# Fitting a nanobody to the small subunit of exodeoxyribonuclease 7

How does a protein grip a surface made largely of charged and polar side chains? Burying them costs water contacts, which the binder has to repay with hydrogen bonds, salt bridges or close nonpolar packing. The small subunit of exodeoxyribonuclease 7 from Colwellia psychrerythraea poses this problem with glutamate-rich helices, scattered hydrophobic residues and a lysine-rich N-terminal tail. Our binder is a nanobody (VHH). Nothing here was measured: all structures and binding effects are computed predictions.

Target sequence: MAKKKLENLSFEESLNELDTIVQSLEQGELSLEESMTLFERGLNLSQLSQVKLQAAEQKVQILLDKNGTAKLTDFDSSAGES

Starting nanobody: DVQLQESGGGLVQAGGSLRLSCAASGSTDLIVLIGWWRQAPGKEREFVARIVGDIVITLADSVKGRFTISIDSAENTLALQMNRLKPEDTAVYYCFARALGDYWGQGTQVTVSS

The two are predicted to dock like this:
């Protein structure tokens, strides 16, 4: 059926499709070729989800560093840590 | 959710052909498996054909060489081309999709007369 490109999926969409793939694999009614095809798609989705999570963690860490530095060095040493 | 709507069933003479269609709507991008099952009177429902990951086609041995399954991605439709039909192919044919959950169509009757 019509599917979005992997890079256009949201984090939630990636997890939903991965859940569907895992459920299908667990039922054990698929041939080897069918299972390998779904497993390959699942690995790509898992890798994409990890990349998106790492990017979000980096953004959060940057924000925490700026907020934490500003609060810690408020009025005393707002020029940052030296 | 996925909604499935079948069409194309009917009465046909042995040796004839029919083409079944299944229109899918809703969360069709989550479908990982789509296919056809059938149930003859007094028998258990049996597998006919499926497509997994939009790529891998599997047909039951009893229909190999006679039936062809395909997807039209532009129309979100699944098709089953049935050739050289036999009276033993008489059944209700169901469209089936697996996404977040299992979804069945209402079924379409195929009757093959001798």
């Amino acid at each position: 059926m019509a599917k979005k490109k992997l890079e256009n999926l949201s984090f939630e969409e990636s997890l939903n499709e991965l859940d569907t793939i895992v459920q299908s694999l667990e039922q054990g009614e698929l041939s080897l070729e069918e299972s390998m095809t779904l497993f390959e798609r699942g690995l790509n989705l898992s890798q994409l989800s990890q990349v998106k999570l790492q990017a979000a963690e980096q953004k959060v860490q940057i924000l925490l560093d700026k907020n934490g530095t500003a609060k810690l060095t408020d009025f005393d040493s707002s020029a940052g840590e030296s | 959710d996925v909604q499935l709507q079948e069409s194309g069933g009917g009465l046909v003479q042995a040796g004839g052909s029919l083409r079944l269609s299944c229109a899918a709507s809703g969360s069709t991008d989550l479908i990982v498996l789509i296919g056809w099952w059938r149930q003859a009177p007094g028998k258990e429902r049996e597998f006919v054909a499926r497509i997994v990951g939009d790529i891998v086609i599997t047909l039951a041995d009893s229909v190999k060489g006679r039936f062809t399954i395909s997807i039209d991605s532009a129309e979100n439709t699944l098709a089953l081309q049935m050739n050289r039909l036999k009276p033993e192919d008489t059944a209700v044919y169901y469209c089936f999709a697996r996404a977040l959950g299992d979804y069945w169509g209402q079924g379409t009757q195929v009757t093959v007369s001798s």

Residues are numbered sequentially along each chain, not by an antibody scheme. At the start, the nanobody's CDR1 lies against the target's tail and the helix carrying N16, E17 and T20. CDR2 meets the helix carrying target E34, T37 and L38, while CDR3 reaches toward target Q27. All mutations are in the nanobody, and each variant is compared with its parent, the best design so far.

1. D29→Y/L100→S is predicted to boost binding. In CDR1, D29 offers only a backbone hydrogen bond to target K3. Tyrosine keeps it, rests against target E13 and hydrogen bonds to target N16, while removing a negative charge near an acidic helix. In CDR3, serine gives up leucine's packing against target N16, D19 and T20. The tyrosine is the likelier source of the gain, though the two mutations are not separated. This variant becomes the parent.

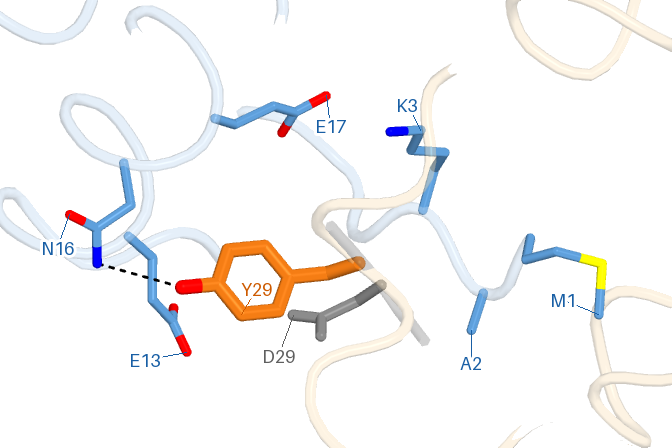
D29→Y near target K3, E13 and N16, with the old side chain in gray, the new one in orange and target residues in blue. Only one of the repeated predictions is pictured each time, with dashes for its possible hydrogen bonds; the text counts only contacts that most of the models share.

2. With L30→G/I31→Y, both in CDR1, predicted binding diminishes. L30 covers target N16 and E17, whereas glycine has no side chain and only grazes the target. Y31 retains isoleucine's contacts with the tail and adds packing against target K3, but Y29 and D54 each lose a hydrogen bond there. The larger residue apparently fails to make up for the lost leucine, and the parent stays.

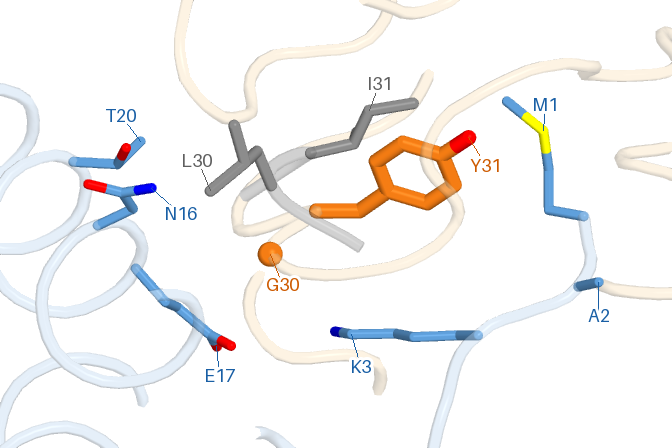
L30→G and I31→Y beside target M1, K3, N16 and E17.

3. Y29→F/I55→G is expected to diminish binding. Without the hydroxyl, the ring at 29 loses its hydrogen bond to target N16 and lies against target K4, L9 and E13. In CDR2, glycine gives up the contact between I55 and target T37. Either loss could matter, and neither mutation is kept.

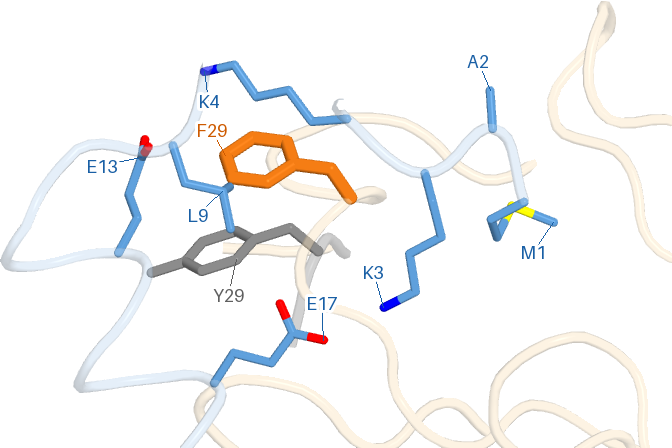
Y29→F among target K3, K4, L9 and E13.

4. For D54→E/R98→I, the prediction is diminished binding. The longer glutamate in CDR2 extends its backbone hydrogen bonding from target M1 to A2 and K3. In CDR3, however, isoleucine cannot reproduce arginine's hydrogen bond to target Q27 or its salt bridge with target E29. Those polar links probably outweigh the extra hold on the tail.

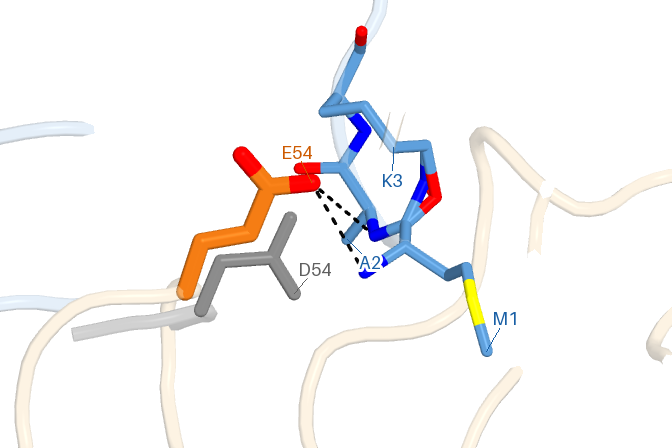
D54→E alongside target M1, A2 and K3.

5. L30→F/D54→N diminishes binding in the model. N54 touches target M1 much as aspartate does. F30 leaves target N16 and E17 for E13, and Y29 loses its own contact with E13, shifting toward the tail. This suggests that a flat ring at 30 competes with its neighbor for space, although the lost charge at 54 may also count.

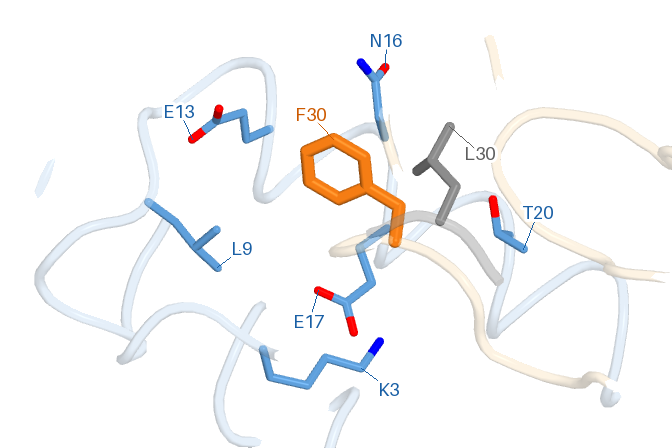
L30→F near target E13, N16 and E17.

6. Y29→G/V52→L is predicted to diminish binding sharply. No reliable bound arrangement emerges, so only the parent's contacts can guide us. Glycine removes the side chain that meets target E13 and N16. In CDR2, V52 sits against target E34 and L38, where a longer leucine might not fit. The pair is discarded.

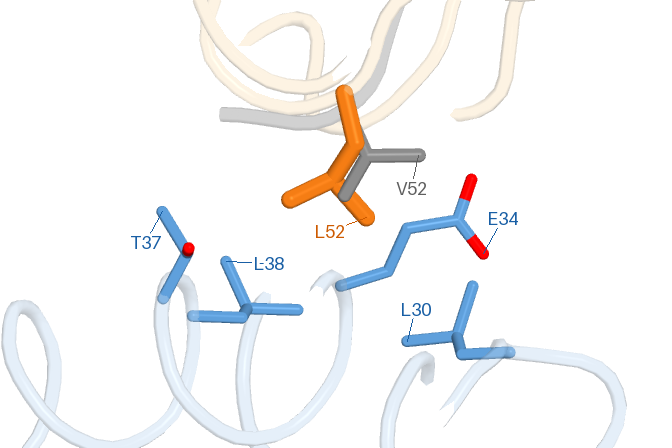
V52→L with target E34, T37 and L38.

7. The pair L30→Y/A99→L greatly diminishes predicted binding. Tyrosine only brushes the helix that leucine covers at target N16 and E17, so a ring again looks like a poor substitute. L99 in CDR3 gains a backbone hydrogen bond to target T20, but its neighbor R98 loses the salt bridge with target E29. The disturbance seems to spread beyond the mutated positions.

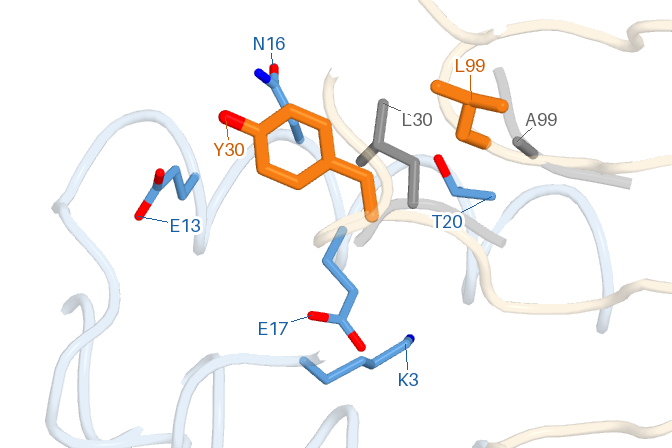
L30→Y and A99→L near target N16, E17 and T20.

8. R50→G/V52→T brings a steep fall in predicted binding, and the model cannot place the nanobody with confidence. In the parent's CDR2, R50 forms a salt bridge with target E34 and hydrogen bonds to the backbone of target E29. Glycine can do neither. Threonine is about the size of valine but brings a hydroxyl to the contact with hydrophobic target L38. Both mutations plausibly hurt.

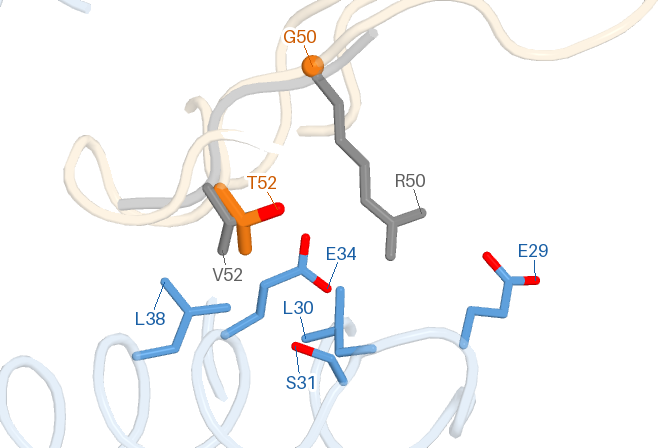
R50→G and V52→T laid onto the parent's pose, near target E29, E34 and L38.

9. R50→S/R98→Y is also expected to diminish binding greatly. There is no trustworthy complex to inspect, but the parent's salt bridges to target E34 and E29 both depend on these arginines. Serine is short and tyrosine is uncharged. An acidic surface probably needs the reach and positive charge of at least one of the originals.

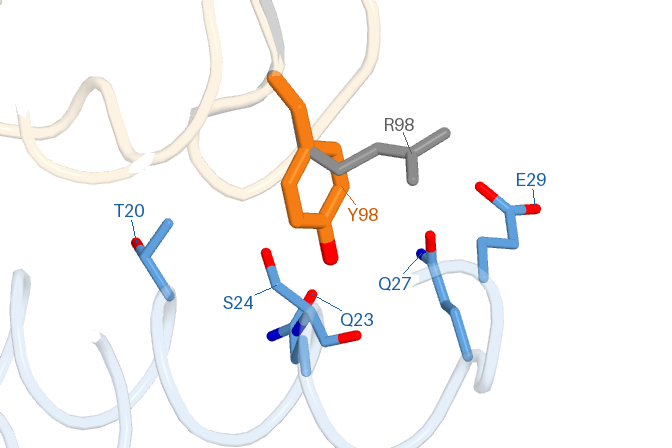
R98→Y laid onto the parent's pose, near target Q27 and E29.

10. When Y29→A/V32→G is introduced, predicted binding diminishes severely, leaving the docking uncertain. V32 in CDR1 normally touches target T20, I21 and L38, a largely nonpolar patch spanning two helices. Glycine would leave it uncovered, and alanine lacks both the ring and the hydroxyl of Y29. The likely result is too little side chain to hold CDR1 in place.

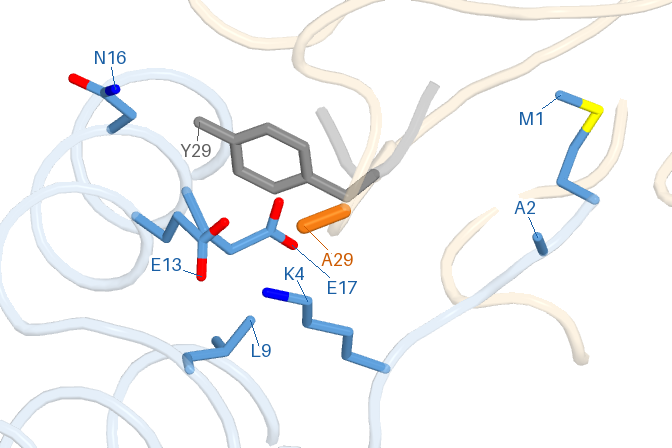
Y29→A with target E13, N16 and E17.

11. V32→L/V56→I, a conservative pair, is predicted to diminish binding. L32 still meets target T20, I21 and L38, and I56 in CDR2 still meets target E33, E34 and T37. The contacts do not explain the result. One or both valines may already fill the available space, so that an extra carbon adds only strain.

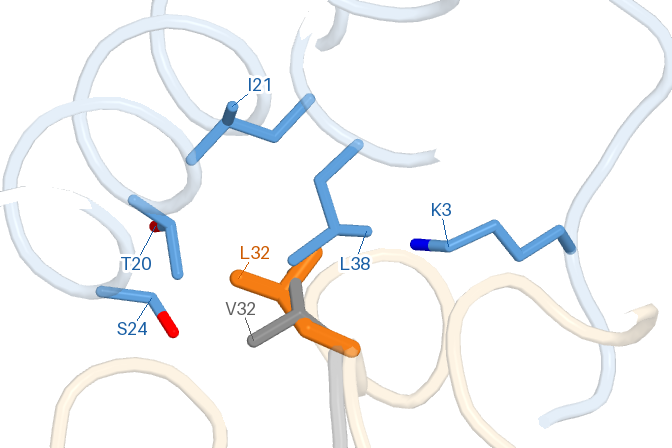
V32→L against target T20, I21 and L38.

12. Modelled binding diminishes with T28→S/Y29→S. Position 28, in CDR1, hardly reaches the target's tail with either residue. S29 keeps the backbone hydrogen bond to target K3 but is too short for target E13 and N16. L30 also loses its packing, and V32 parts from target I21, hinting that the tyrosine helps seat the whole loop. The parent is still variant 1.

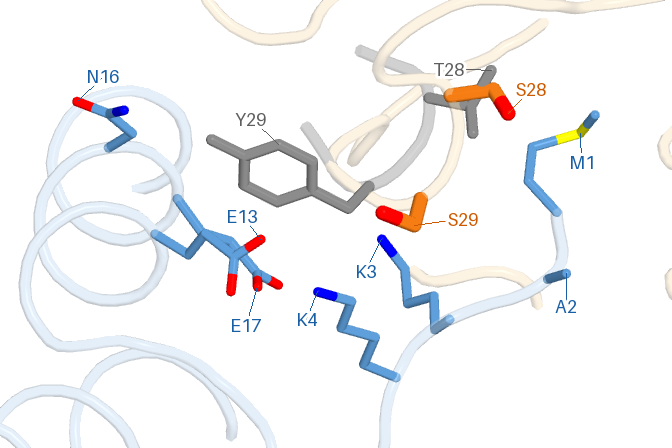
T28→S and Y29→S near target M1, K3, E13 and N16.

13. G53→F/I55→E, both in CDR2, is predicted to boost binding. Where glycine only skims the helix, F53 lies against target T37, L38, R41 and K3, and its backbone hydrogen bonds to that of target M1. E55 trades isoleucine's contact with target T37 for a salt bridge with K3. Y29 and I31 lose their backbone bonds to that lysine, but the added packing and charge pairing together appear to outweigh this. Both mutations enter the new parent.

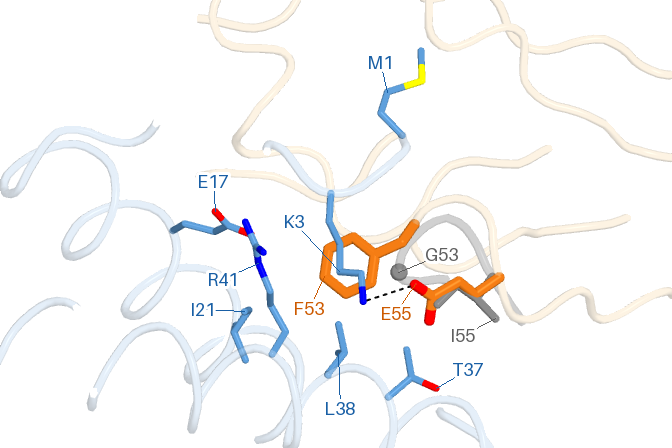
G53→F and I55→E among target K3, T37, L38 and R41.

14. Y29→L/E55→D strongly diminishes computed binding. Leucine leaves target E13 and N16 and touches target K4 instead. Aspartate has the same charge as glutamate but is one carbon shorter, and the salt bridge with target K3 disappears. Reach may matter as much as charge here, though the simultaneous loss of tyrosine clouds the comparison.

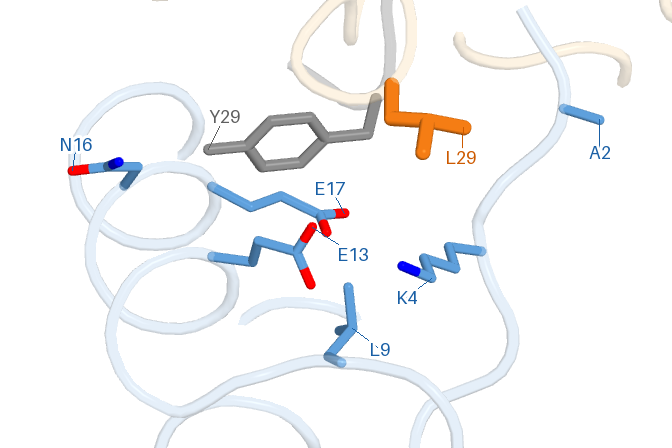
Y29→L near target K4, E13 and N16.

15. With V52→H/F53→Q, binding is predicted to diminish drastically, and no dependable binding geometry is found. In the parent, these neighbors jointly cover target T37 and L38. Histidine is bulkier and more polar than valine, and glutamine lacks phenylalanine's broad nonpolar face. Burying polar groups against a leucine is a plausible cause.

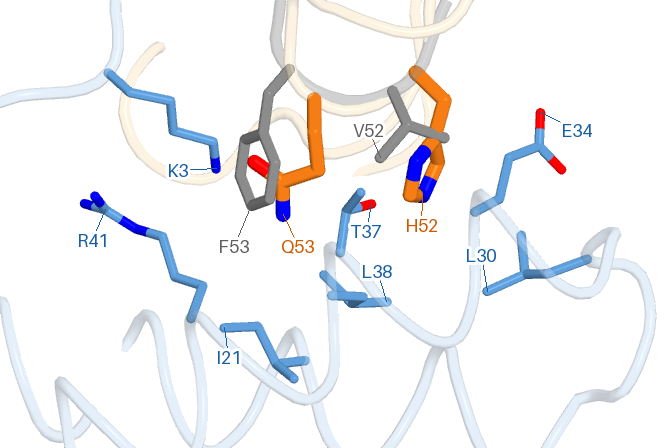
V52→H and F53→Q around target E34, T37, L38 and R41.

16. Y29→F/T58→I is expected to diminish binding. Each mutation removes a hydroxyl. F29 again lies against target K4, L9 and E13 without bonding to target N16. In CDR2, I58 touches target E34 but cannot hydrogen bond to it as threonine does. Nonpolar contact seems a poor exchange at one or both sites.

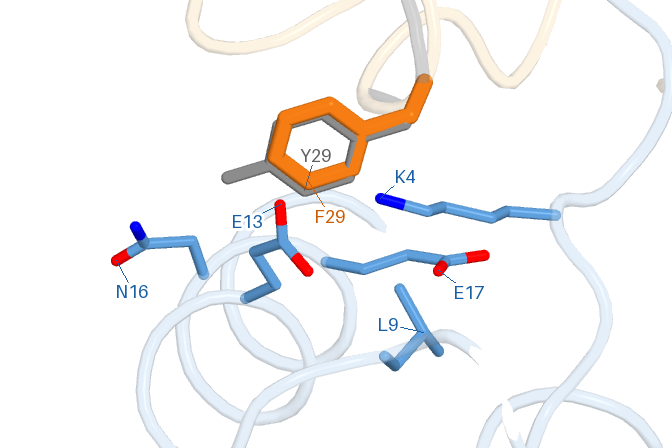
Y29→F near target K4, L9, E13 and N16.

17. For D54→K/T58→Y, predicted binding diminishes substantially. K54 still touches target A2, but now brings positive charge near a lysine-rich tail. Tyrosine has a hydroxyl, though presumably too far out to stand in for threonine's, and the hydrogen bond to target E34 is lost. F53 also parts from target T37. The parent remains variant 13.

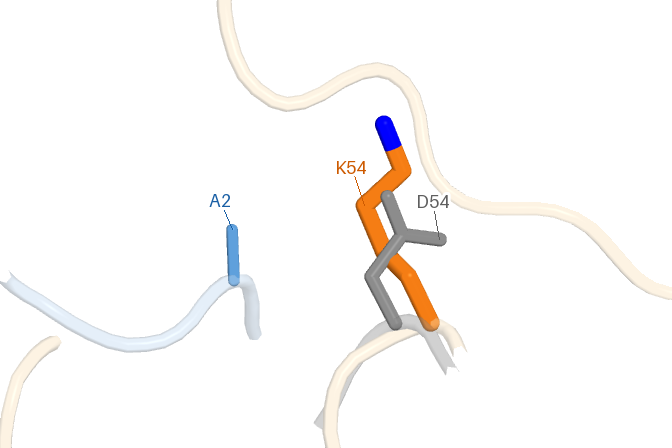
D54→K beside target A2.

18. I57→T/D102→T is predicted to boost binding. Neither position, in CDR2 and CDR3 respectively, touches the target consistently before or after. The one new interaction is a backbone hydrogen bond between I31 and target M1, so direct contacts explain little. A subtle loop adjustment or less negative charge facing an acidic target could contribute. Both mutations are kept.

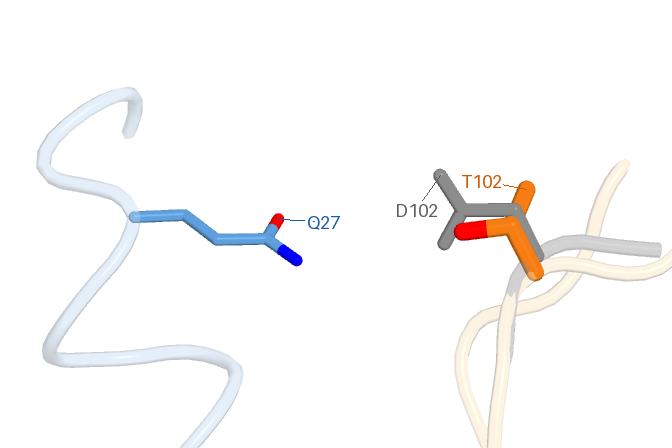
D102→T with target Q27.

Variant 18 is the best design overall. It carries D29→Y/G53→F/I55→E/I57→T/L100→S/D102→T, has a confidently modelled interface, and is predicted to bind far better than the starting nanobody.

Final nanobody: DVQLQESGGGLVQAGGSLRLSCAASGSTYLIVLIGWWRQAPGKEREFVARIVFDEVTTLADSVKGRFTISIDSAENTLALQMNRLKPEDTAVYYCFARASGTYWGQGTQVTVSS

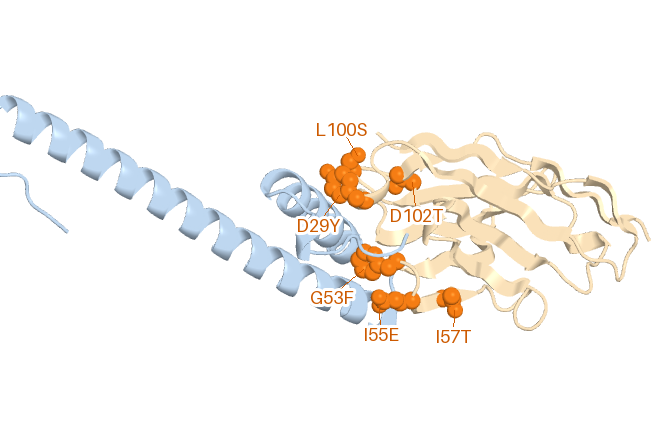
The final complex, with the target in pale blue, the nanobody in pale orange and side chains that differ from the start as orange spheres.

## What this target wants

Because mutations come in pairs, preferences at single positions remain inferences. The predictions favor a nonpolar center over target T20, T37 and L38, with compact valines at nanobody positions 32 and 52, another nearby at 56, and phenylalanine at 53 extending toward target R41. Along the helix carrying target E13, N16 and E17, they favor tyrosine at 29, which both packs and hydrogen bonds, next to leucine at 30.

Around that center, the favored polar residues match their partners in chemistry and length. Nanobody R50 and T58 engage target E34, R98 reaches target Q27 and E29, and E55 pairs with target K3. Nanobody I31, F53 and D54 help hold the start of the target's tail.

The predictions argue against removing the arginines, replacing Y29, putting glycine or a ring at 30, resizing the valines or making the center polar. They also disfavor variants that shorten E55, replace T58 or put lysine at 54. On this surface, extra contacts in one place rarely seem to repay the loss of a well-placed polar partner in another.